A nanobody against a 2Fe-2S domain protein, substitution by substitution

The starting design is a nanobody (VHH) that lies across several strands and a short helix of its target, a 2Fe-2S iron-sulfur cluster binding domain-containing protein from Eubacteriales.

Target sequence: MNDYRITDGATGEAFLCHSDENLLAAMRRSGKGPIKTGCFGGGCGVCKVRISDGRYHVFKKMSRAHISPEEEEQSIVLACCVKPLSNITLIKA

Starting binder: QVQLQESGGGLVQPGGSLRLSCAASGRISSLTTVSWFRQAPGKEREFVAVATWNADDAFYADSVQGRFTVSRDDAKNTVYLQMNSLKPEDTAVYYCAINLKSPDGVVDTYWGQGTQVTVSA

Predicted starting complex, target first:
């Protein structure tokens, strides 16, 4: 199991995310990152982030009610649906 | 495979301006994410800006907000980073990068070669 460094692009603040952990869980555990309030119960649209660089896997289907095809093309994702495959820089969408 | 080429770096005095170019060798969707990063000697690579390839929806690191601007020239398949009010701490190699999705759903980042910007009296 690898740990990846996730950086908030606006501030430069960084935190660790495990390779088997979703990005929202890592933000909540560390108290860092652009999402300060988390969604509860999963599947909500409030955890949108834009990934500016890094390799990642969307492991959970994202509803088109929350993420349009155009948003996905812009690397906008739901943080609860994504696991890192490398160090990542992200910003609030 | 799309290739990126940065240009426009150089030596400039504090308070000066430079415009960096990120030219692509192939067609890139207007919505594709393009980013600018920089790396100073002995430091980790630092986020500078992100936008779509058509230069919409730009977002900037706090350290450059208000001084740097992303723009696009449709005729040249090129995205620009306009850097104004340059400071010595802006000295770095600047990279552009794009995010591409593979058919298996993995998204990855493809980097250019970098261009040196030096801000010194």
């Amino acid at each position: 199991m690898n740990d990846y460094r996730i950086t908030d692009g606006a501030t430069g603040e960084a935190f660790l995310c495990h390779s088997d952990e979703n990005l929202l869980a890592a933000m909540r555990r560390s108290g860092k990152g652009p999402i300060k309030t988390g969604c509860f119960g999963g599947g909500c649209g409030v955890c949108k982030v834009r990934i500016s660089d890094g390799r990642y896997h969307v492991f959970k289907k994202m509803s088109r009610a929350h993420i349009s095809p155009e948003e996905e093309e812009q690397s906008i994702v739901l943080a609860c649906c994504v696991k890192p495959l490398s160090n990542i820089t992200l910003i609030k969408a | 495979q799309v290739q990126l080429q940065e240009s426009g770096g150089g030596l400039v005095q504090p308070g000066g301006s430079l415009r960096l170019s990120c030219a692509a060798s192939g067609r890139i969707s207007s919505l594709t994410t393009v980013s600018w990063f920089r790396q100073a000697p002995g430091k980790e690579r630092e986020f500078v800006a992100v936008a779509t390839w058509n230069a919409d929806d730009a977002f900037y690191a706090d350290s450059v907000q208000g001084r740097f601007t992303v723009s696009r020239d449709d005729a040249k398949n090129t995205v620009y980073l306009q850097m104004n009010s340059l400071k010595p701490e802006d000295t770095a190699v600047y990279y552009c990068a794009i995010n591409l999705k593979s058919p298996d759903g993995v998204v990855d980042t493809y980097w250019g070669q970098g261009t040196q910007v030096t801000v010194s009296a």

Numbering is sequential along each chain and follows no antibody scheme. All structures and outcomes are computed, by comparing predicted interfaces, and none is measured.

In CDR1, S29, L31 and T33 meet the target helix at E70, E73 and Q74, while S35 hydrogen-bonds to the backbone of target S52. The CDR2 backbone bonds to target R50. Framework F37 and F47 cover target S52, D53, T89 and I91. CDR3 runs beside target R55 and Y56, with salt bridges from K101 to target E72 and from D108 to target R55. This design is the current lead until a trial improves on it. Substitutions are always in the binder.

1. At first pass, T52A+N99T seems to hurt predicted binding. Binder T52 rests against target Q74, and N99 hydrogen-bonds to target S75 and the I51 backbone. Alanine and threonine only graze these partners. Both are probably too short, though their separate costs are unknown.

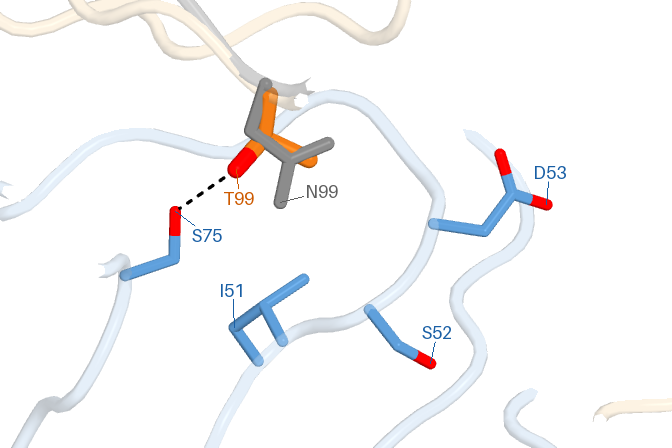
N99T near target I51, S52, D53 and S75, with the old side chain gray, the new one orange and target residues blue. Only one of the repeated predictions is pictured each time, with dashes for its possible hydrogen bonds; the text goes by what most predictions agree on, which may be fewer bonds.

2. If the binder is given G105R+V106M, it will likely bind the target far worse. In the current lead, G105 skims target Y56 and V106 sits against target R55 and L85. The variant has no reliable placement, so crowding by the two longer side chains is only a guess.

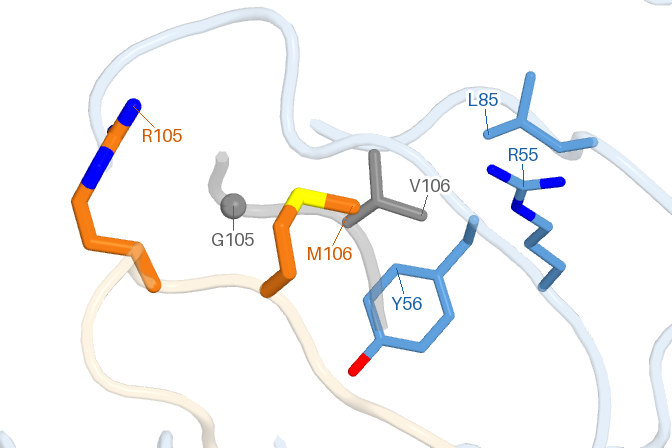
G105R+V106M laid onto the earlier design's pose, with target R55, Y56 and L85.

3. Compared with the current lead, L31T+D57N produces about equivalent predicted binding. Binder T31 trades leucine's broad contact with the helix for packing and a hydrogen bond at target E73. Binder N57 keeps the backbone bond to target R50 and adds a bond to target Q74, while binder A51 loses its own to target R50. Gains and losses appear to cancel, and the pair is not kept.

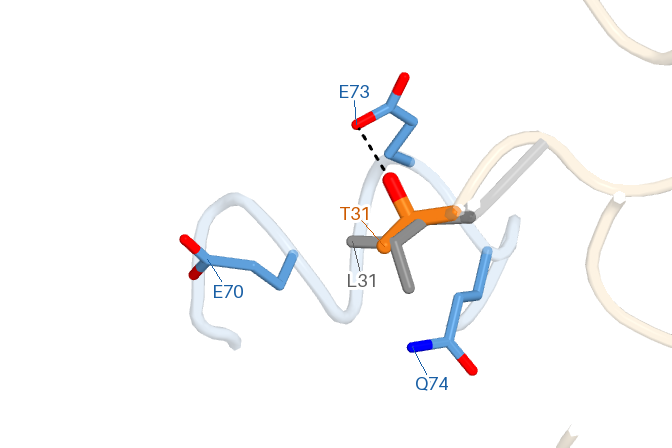
L31T beside target E70, E73 and Q74.

4. L31S+D108W seems to hurt modelled binding. Binder S31 hydrogen-bonds to target E73 but gives up leucine's packing. Binder W108 still lies against target R55 but, being uncharged, cannot form the salt bridge. Binder T33 and S35 also lose their bonds to the target backbone, so several losses may contribute.

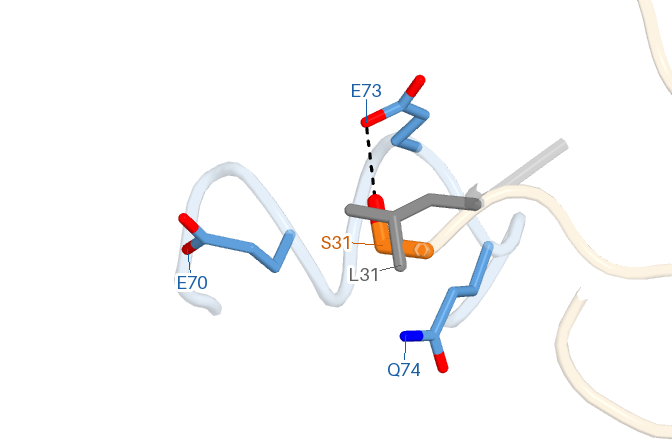
L31S beside target E70, E73 and Q74.

5. Given A51E+D108T, the binder is expected to bind far worse. The current lead holds target R50 through the A51 backbone and target R55 through D108. No dependable pose emerges for the variant. Removing the negative charge beside target R55 is a plausible cost, but the new glutamate could also be responsible.

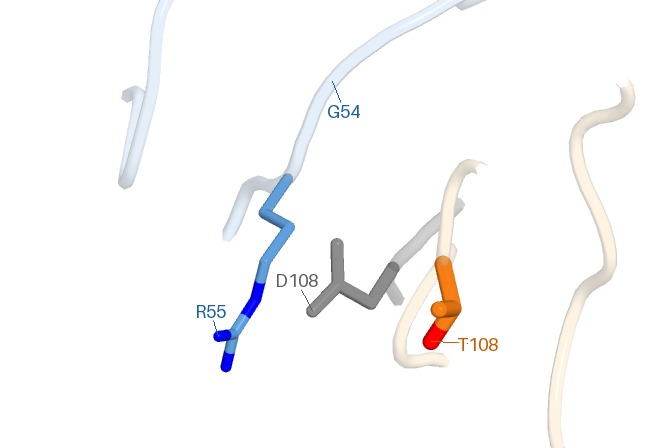
D108T beside target G54 and R55.

6. V50L+A51L produces much the same predicted binding as the current lead. Binder L50 extends valine's contact with target S52 to target R50 and I91. Binder L51, however, makes no lasting contact, and T33 and S35 lose their bonds to the target backbone. Added packing may be offsetting lost hydrogen bonds. Neither substitution is kept.

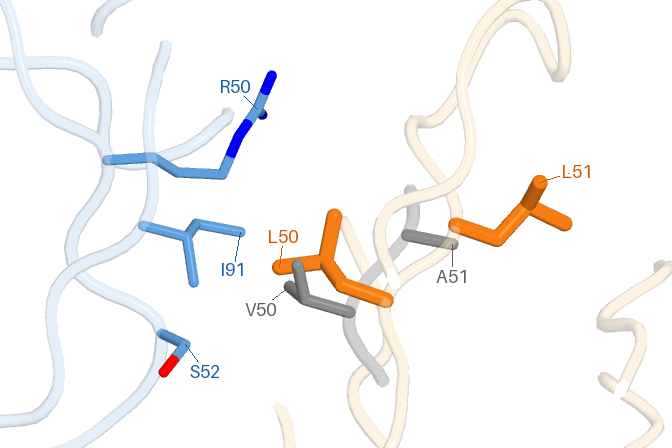
V50L+A51L with target R50, S52 and I91.

7. A first look at L31I+D108S suggests a large loss of predicted binding. Isoleucine moves the side-chain branch nearer the backbone where binder L31 meets the target helix, and serine removes the charge that pairs with target R55. The variant cannot be placed with confidence, so its contacts offer no explanation.

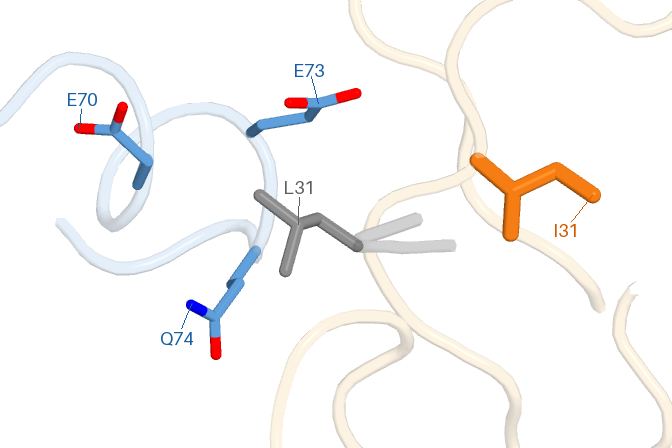
L31I laid onto the earlier design's pose, with target E70, E73 and Q74.

8. With L31H+T52Y, the binder will likely bind about as well as before. Binder H31 keeps contact with target E70 and E73, and Y52 leans on target R50 where threonine meets target Q74. Binder T33 and S35 lose their bonds to the target backbone. There seems to be room for both rings but no net benefit, and the current lead stays.

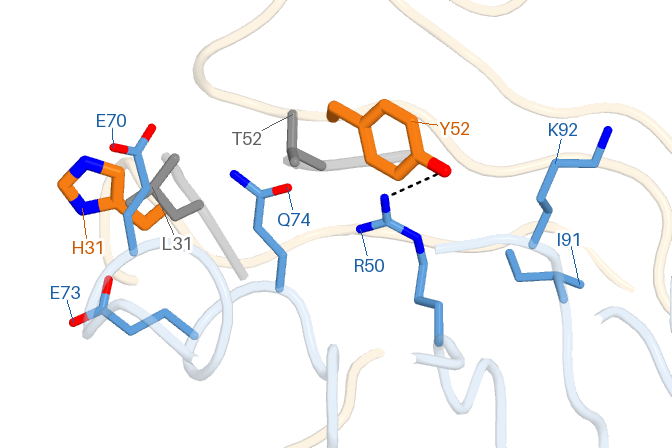
L31H+T52Y with target R50, E70, E73, Q74, I91 and K92.

9. Against the current lead, K101T+V106E produces far looser predicted binding. Threonine cannot replace the salt bridge from binder K101 to target E72, and glutamate puts a charge where V106 touches target R55 and the nonpolar L85. Either could be costly, but the modelled pose is too uncertain to tell.

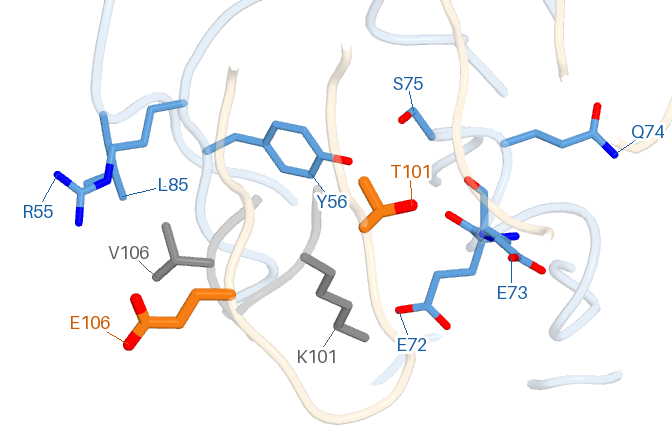
K101T+V106E laid onto the earlier design's pose, with target residues including R55, Y56, E72 and L85.

10. N99G+V106I seems to hurt computed binding. Binder I106 keeps valine's contacts with target R55 and L85, whereas G99 loses asparagine's hydrogen bonds to target I51 and S75. Bonds from binder S29 and A51 also disappear. The missing amide is the likelier cause, although the pair does not isolate it.

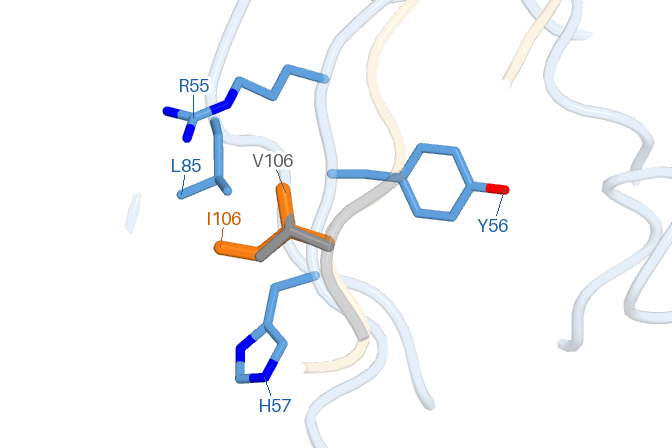
V106I with target R55, Y56, H57 and L85.

11. If the binder is given V50D+A51S, it is predicted to bind worse. Binder D50 gains a salt bridge to target R50, a hydrogen bond to target S52 and contact with target I91, while S51 loses the backbone bond to target R50. These contacts do not readily explain the decline. Stripping water from the aspartate may cost more than its new bonds return.

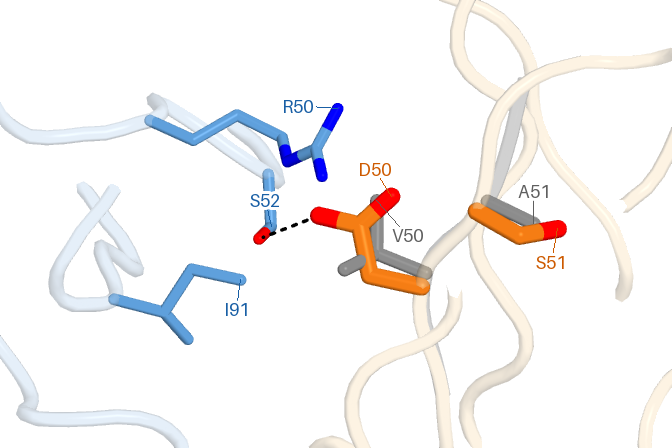
V50D+A51S with target R50, S52 and I91.

12. Compared with the current lead, L31V+A51F produces far looser modelled binding. Valine shortens the side chain lying on the target helix, and phenylalanine adds bulk where the binder backbone approaches target R50. Lost reach and crowding are both possible, but there is no trustworthy pose to check them against.

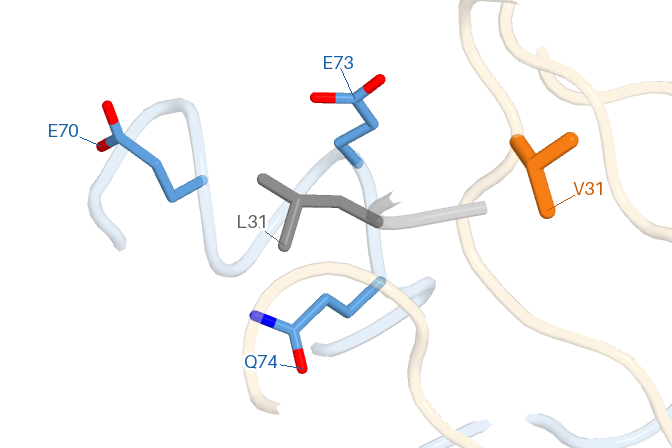
L31V laid onto the earlier design's pose, with target E70, E73 and Q74.

13. At first pass, T33N+D57S seems to help predicted binding. Binder N33 keeps threonine's bond to the target Q74 backbone, packs against that residue, and adds bonds to target R50 and the I51 backbone. Binder S57 retains the backbone bond to target R50, although binder A51 loses its own and N99 lets go of target S75. The longer amide at 33 plausibly helps by linking the target's strand and helix, but D57S may share the credit. The pair becomes part of the current lead.

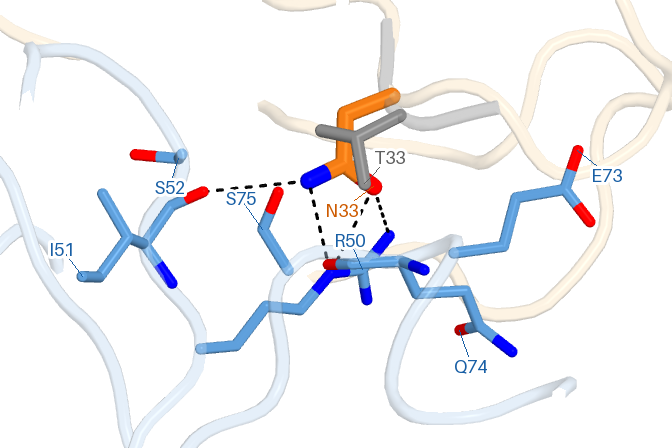
T33N with target R50, I51, S52, E73, Q74 and S75.

14. Given N99V+G105L, the binder will likely bind far worse. In the current lead, N99 only brushes target I51 through G54, and G105 brushes target Y56. Valine and leucine make similarly faint contacts, which leaves so large a drop unexplained.

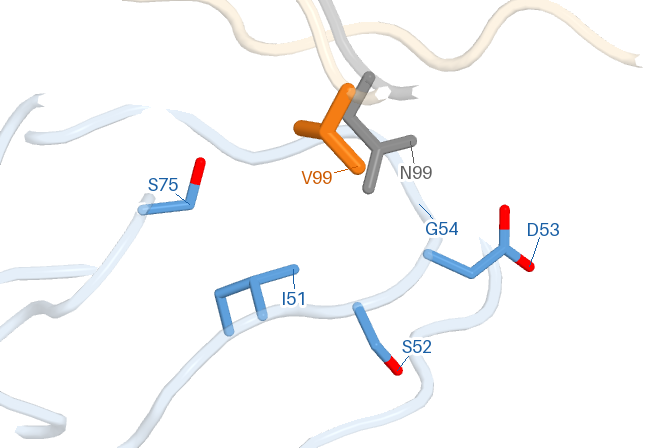
N99V with target I51, S52, D53, G54 and S75.

15. T52L+S57D produces far looser predicted binding than the current lead. Binder L52 meets target R50 instead of Q74, the restored D57 makes no stable contact, and binder N33 loses its bonds to target R50 and I51. Aspartate at 57 supports the backbone bond in the starting design, so the leucine may be what disturbs this network, though the two are not tested apart.

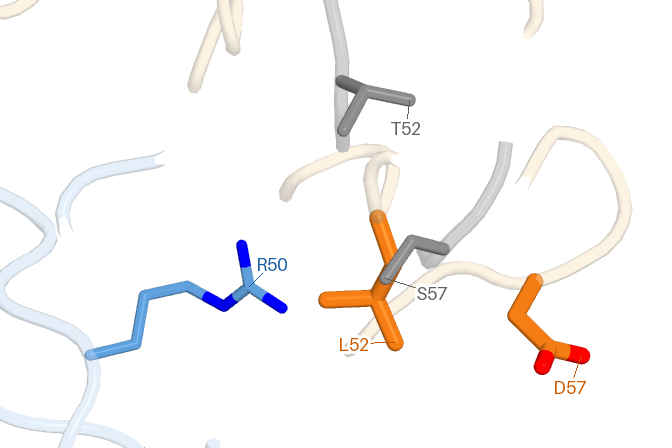
T52L+S57D beside target R50, with the old binder laid onto the new pose.

16. A51G+V107I seems to hurt modelled binding badly. Binder I107 rests on target Y56 just as valine does, G51 gives up only a faint touch on target R50, and binder F59 leaves target A10. Such small changes do not account for the outcome. Glycine might make CDR2 too flexible.

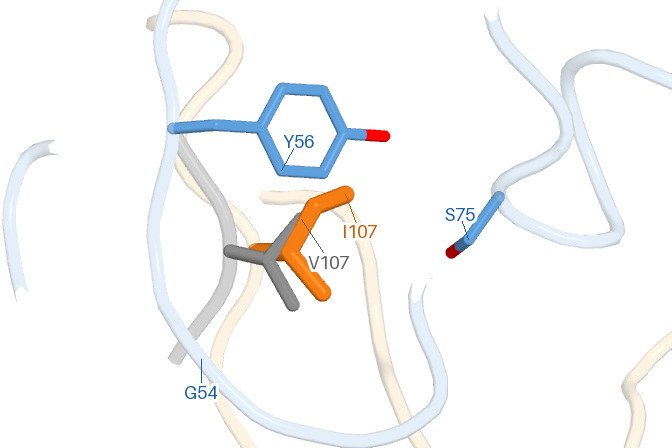
V107I with target G54, Y56 and S75.

17. With T52V+T109I, the binder is expected to bind far worse. In the current lead, T52 lies against target Q74 and T109 hydrogen-bonds to target D53. Both substitutions remove a hydroxyl beside a polar partner, which may be the problem, but the variant settles into no convincing pose.

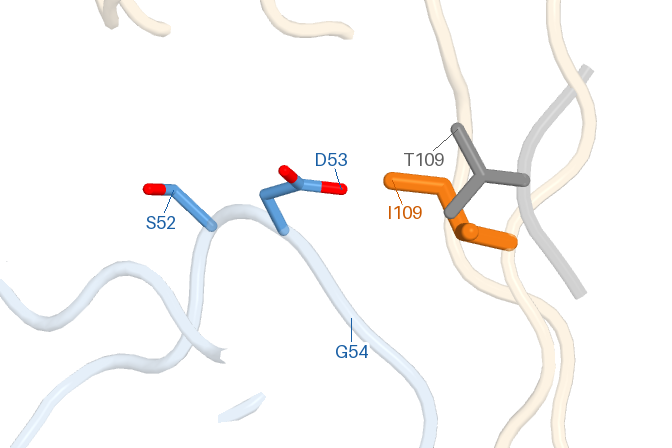
T109I with target S52, D53 and G54.

18. Compared with the current lead, A55G+T109S produces tighter predicted binding. Binder S109 keeps the hydrogen bond to target D53, and binder position 55 has no persistent contact before or after. Elsewhere, binder F59 gains packing against target K92, and K101 against target E72. The smaller residues may let the loops settle better, though neither can be credited alone. Both are carried forward.

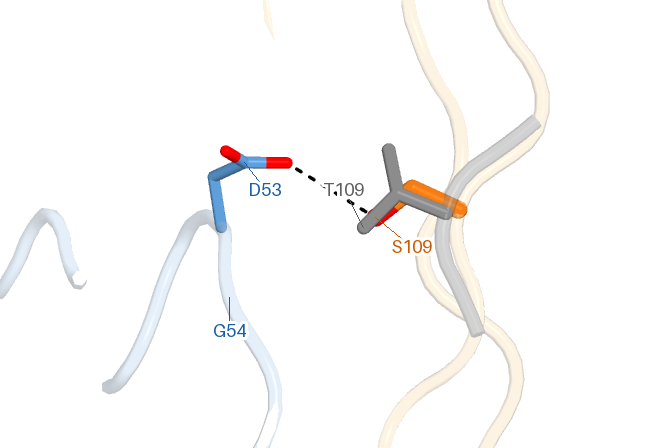
T109S beside target D53 and G54.

19. A first look at L31R+N99L suggests weaker predicted binding. Despite its charge, binder R31 forms no salt bridge with the acidic helix, and it touches target E73 but no longer E70. Binder L99 replaces a hydrogen bond to the target S52 backbone with packing along target I51 to D53, and binder S29 loses its bond to target E73. New contacts from binder residues 106 to 108 apparently do not compensate, and the pair is dropped.

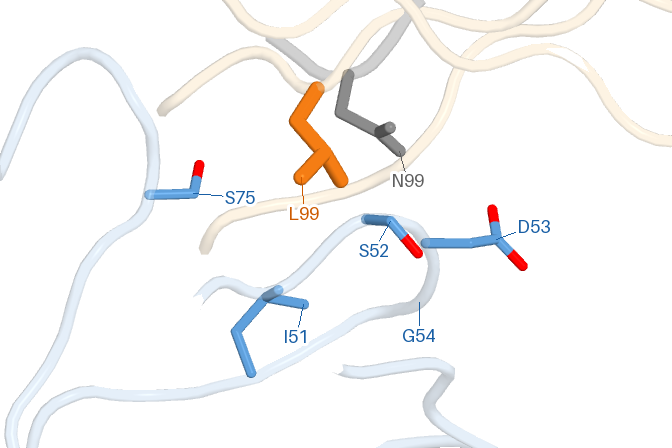
N99L with target I51, S52, D53, G54 and S75.

The best design overall comes from trial 18 and carries T33N+A55G+D57S+T109S. Its interface is modelled with confidence, and it is predicted to bind far better than the starting design.

Final binder: QVQLQESGGGLVQPGGSLRLSCAASGRISSLTNVSWFRQAPGKEREFVAVATWNGDSAFYADSVQGRFTVSRDDAKNTVYLQMNSLKPEDTAVYYCAINLKSPDGVVDSYWGQGTQVTVSA

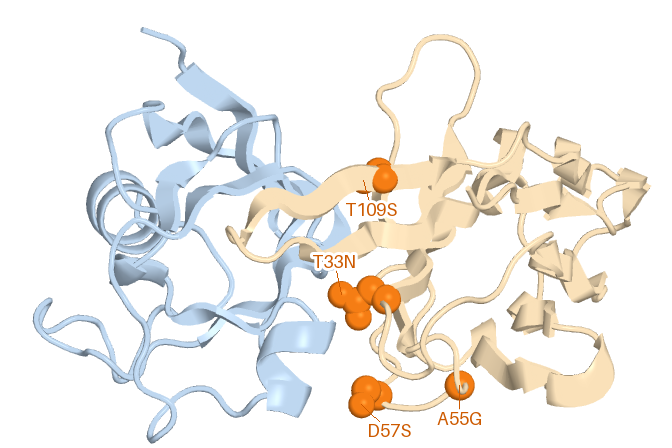
The whole final complex, with the target pale blue, the binder pale orange and the side chains that differ from the start as orange spheres.

What does this target want from a binder? The predictions favor compact polar side chains along its exposed backbone and neighboring charges. Binder N33 links target R50, I51 and Q74, binder S35 and N99 bond to the target S52 backbone, and the backbone of binder S57 holds target R50. A small hydroxyl at binder 109 suits target D53, here together with glycine at binder 55.

Around this network, binder F37, F47, F59 and W111 supply aromatic packing, though no trial tests them. Binder L31 covers the target helix, K101 provides a positive charge for target E72, and V106 and V107 lie against target R55 and Y56. Threonine or histidine at binder 31, and leucine at 50, are tolerated in pairs that bring no gain.

The predictions disfavor every pair that replaces binder N99 or alters binder residues 105 to 108, even though D108 makes no steady contact in the final complex. They also disfavor pairs that put an acid at binder 50 or 51, remove the charge at 101, or exchange the threonines at 52 or 109 for aliphatic residues. Because substitutions always come in twos, these warnings apply most firmly to the combinations tried.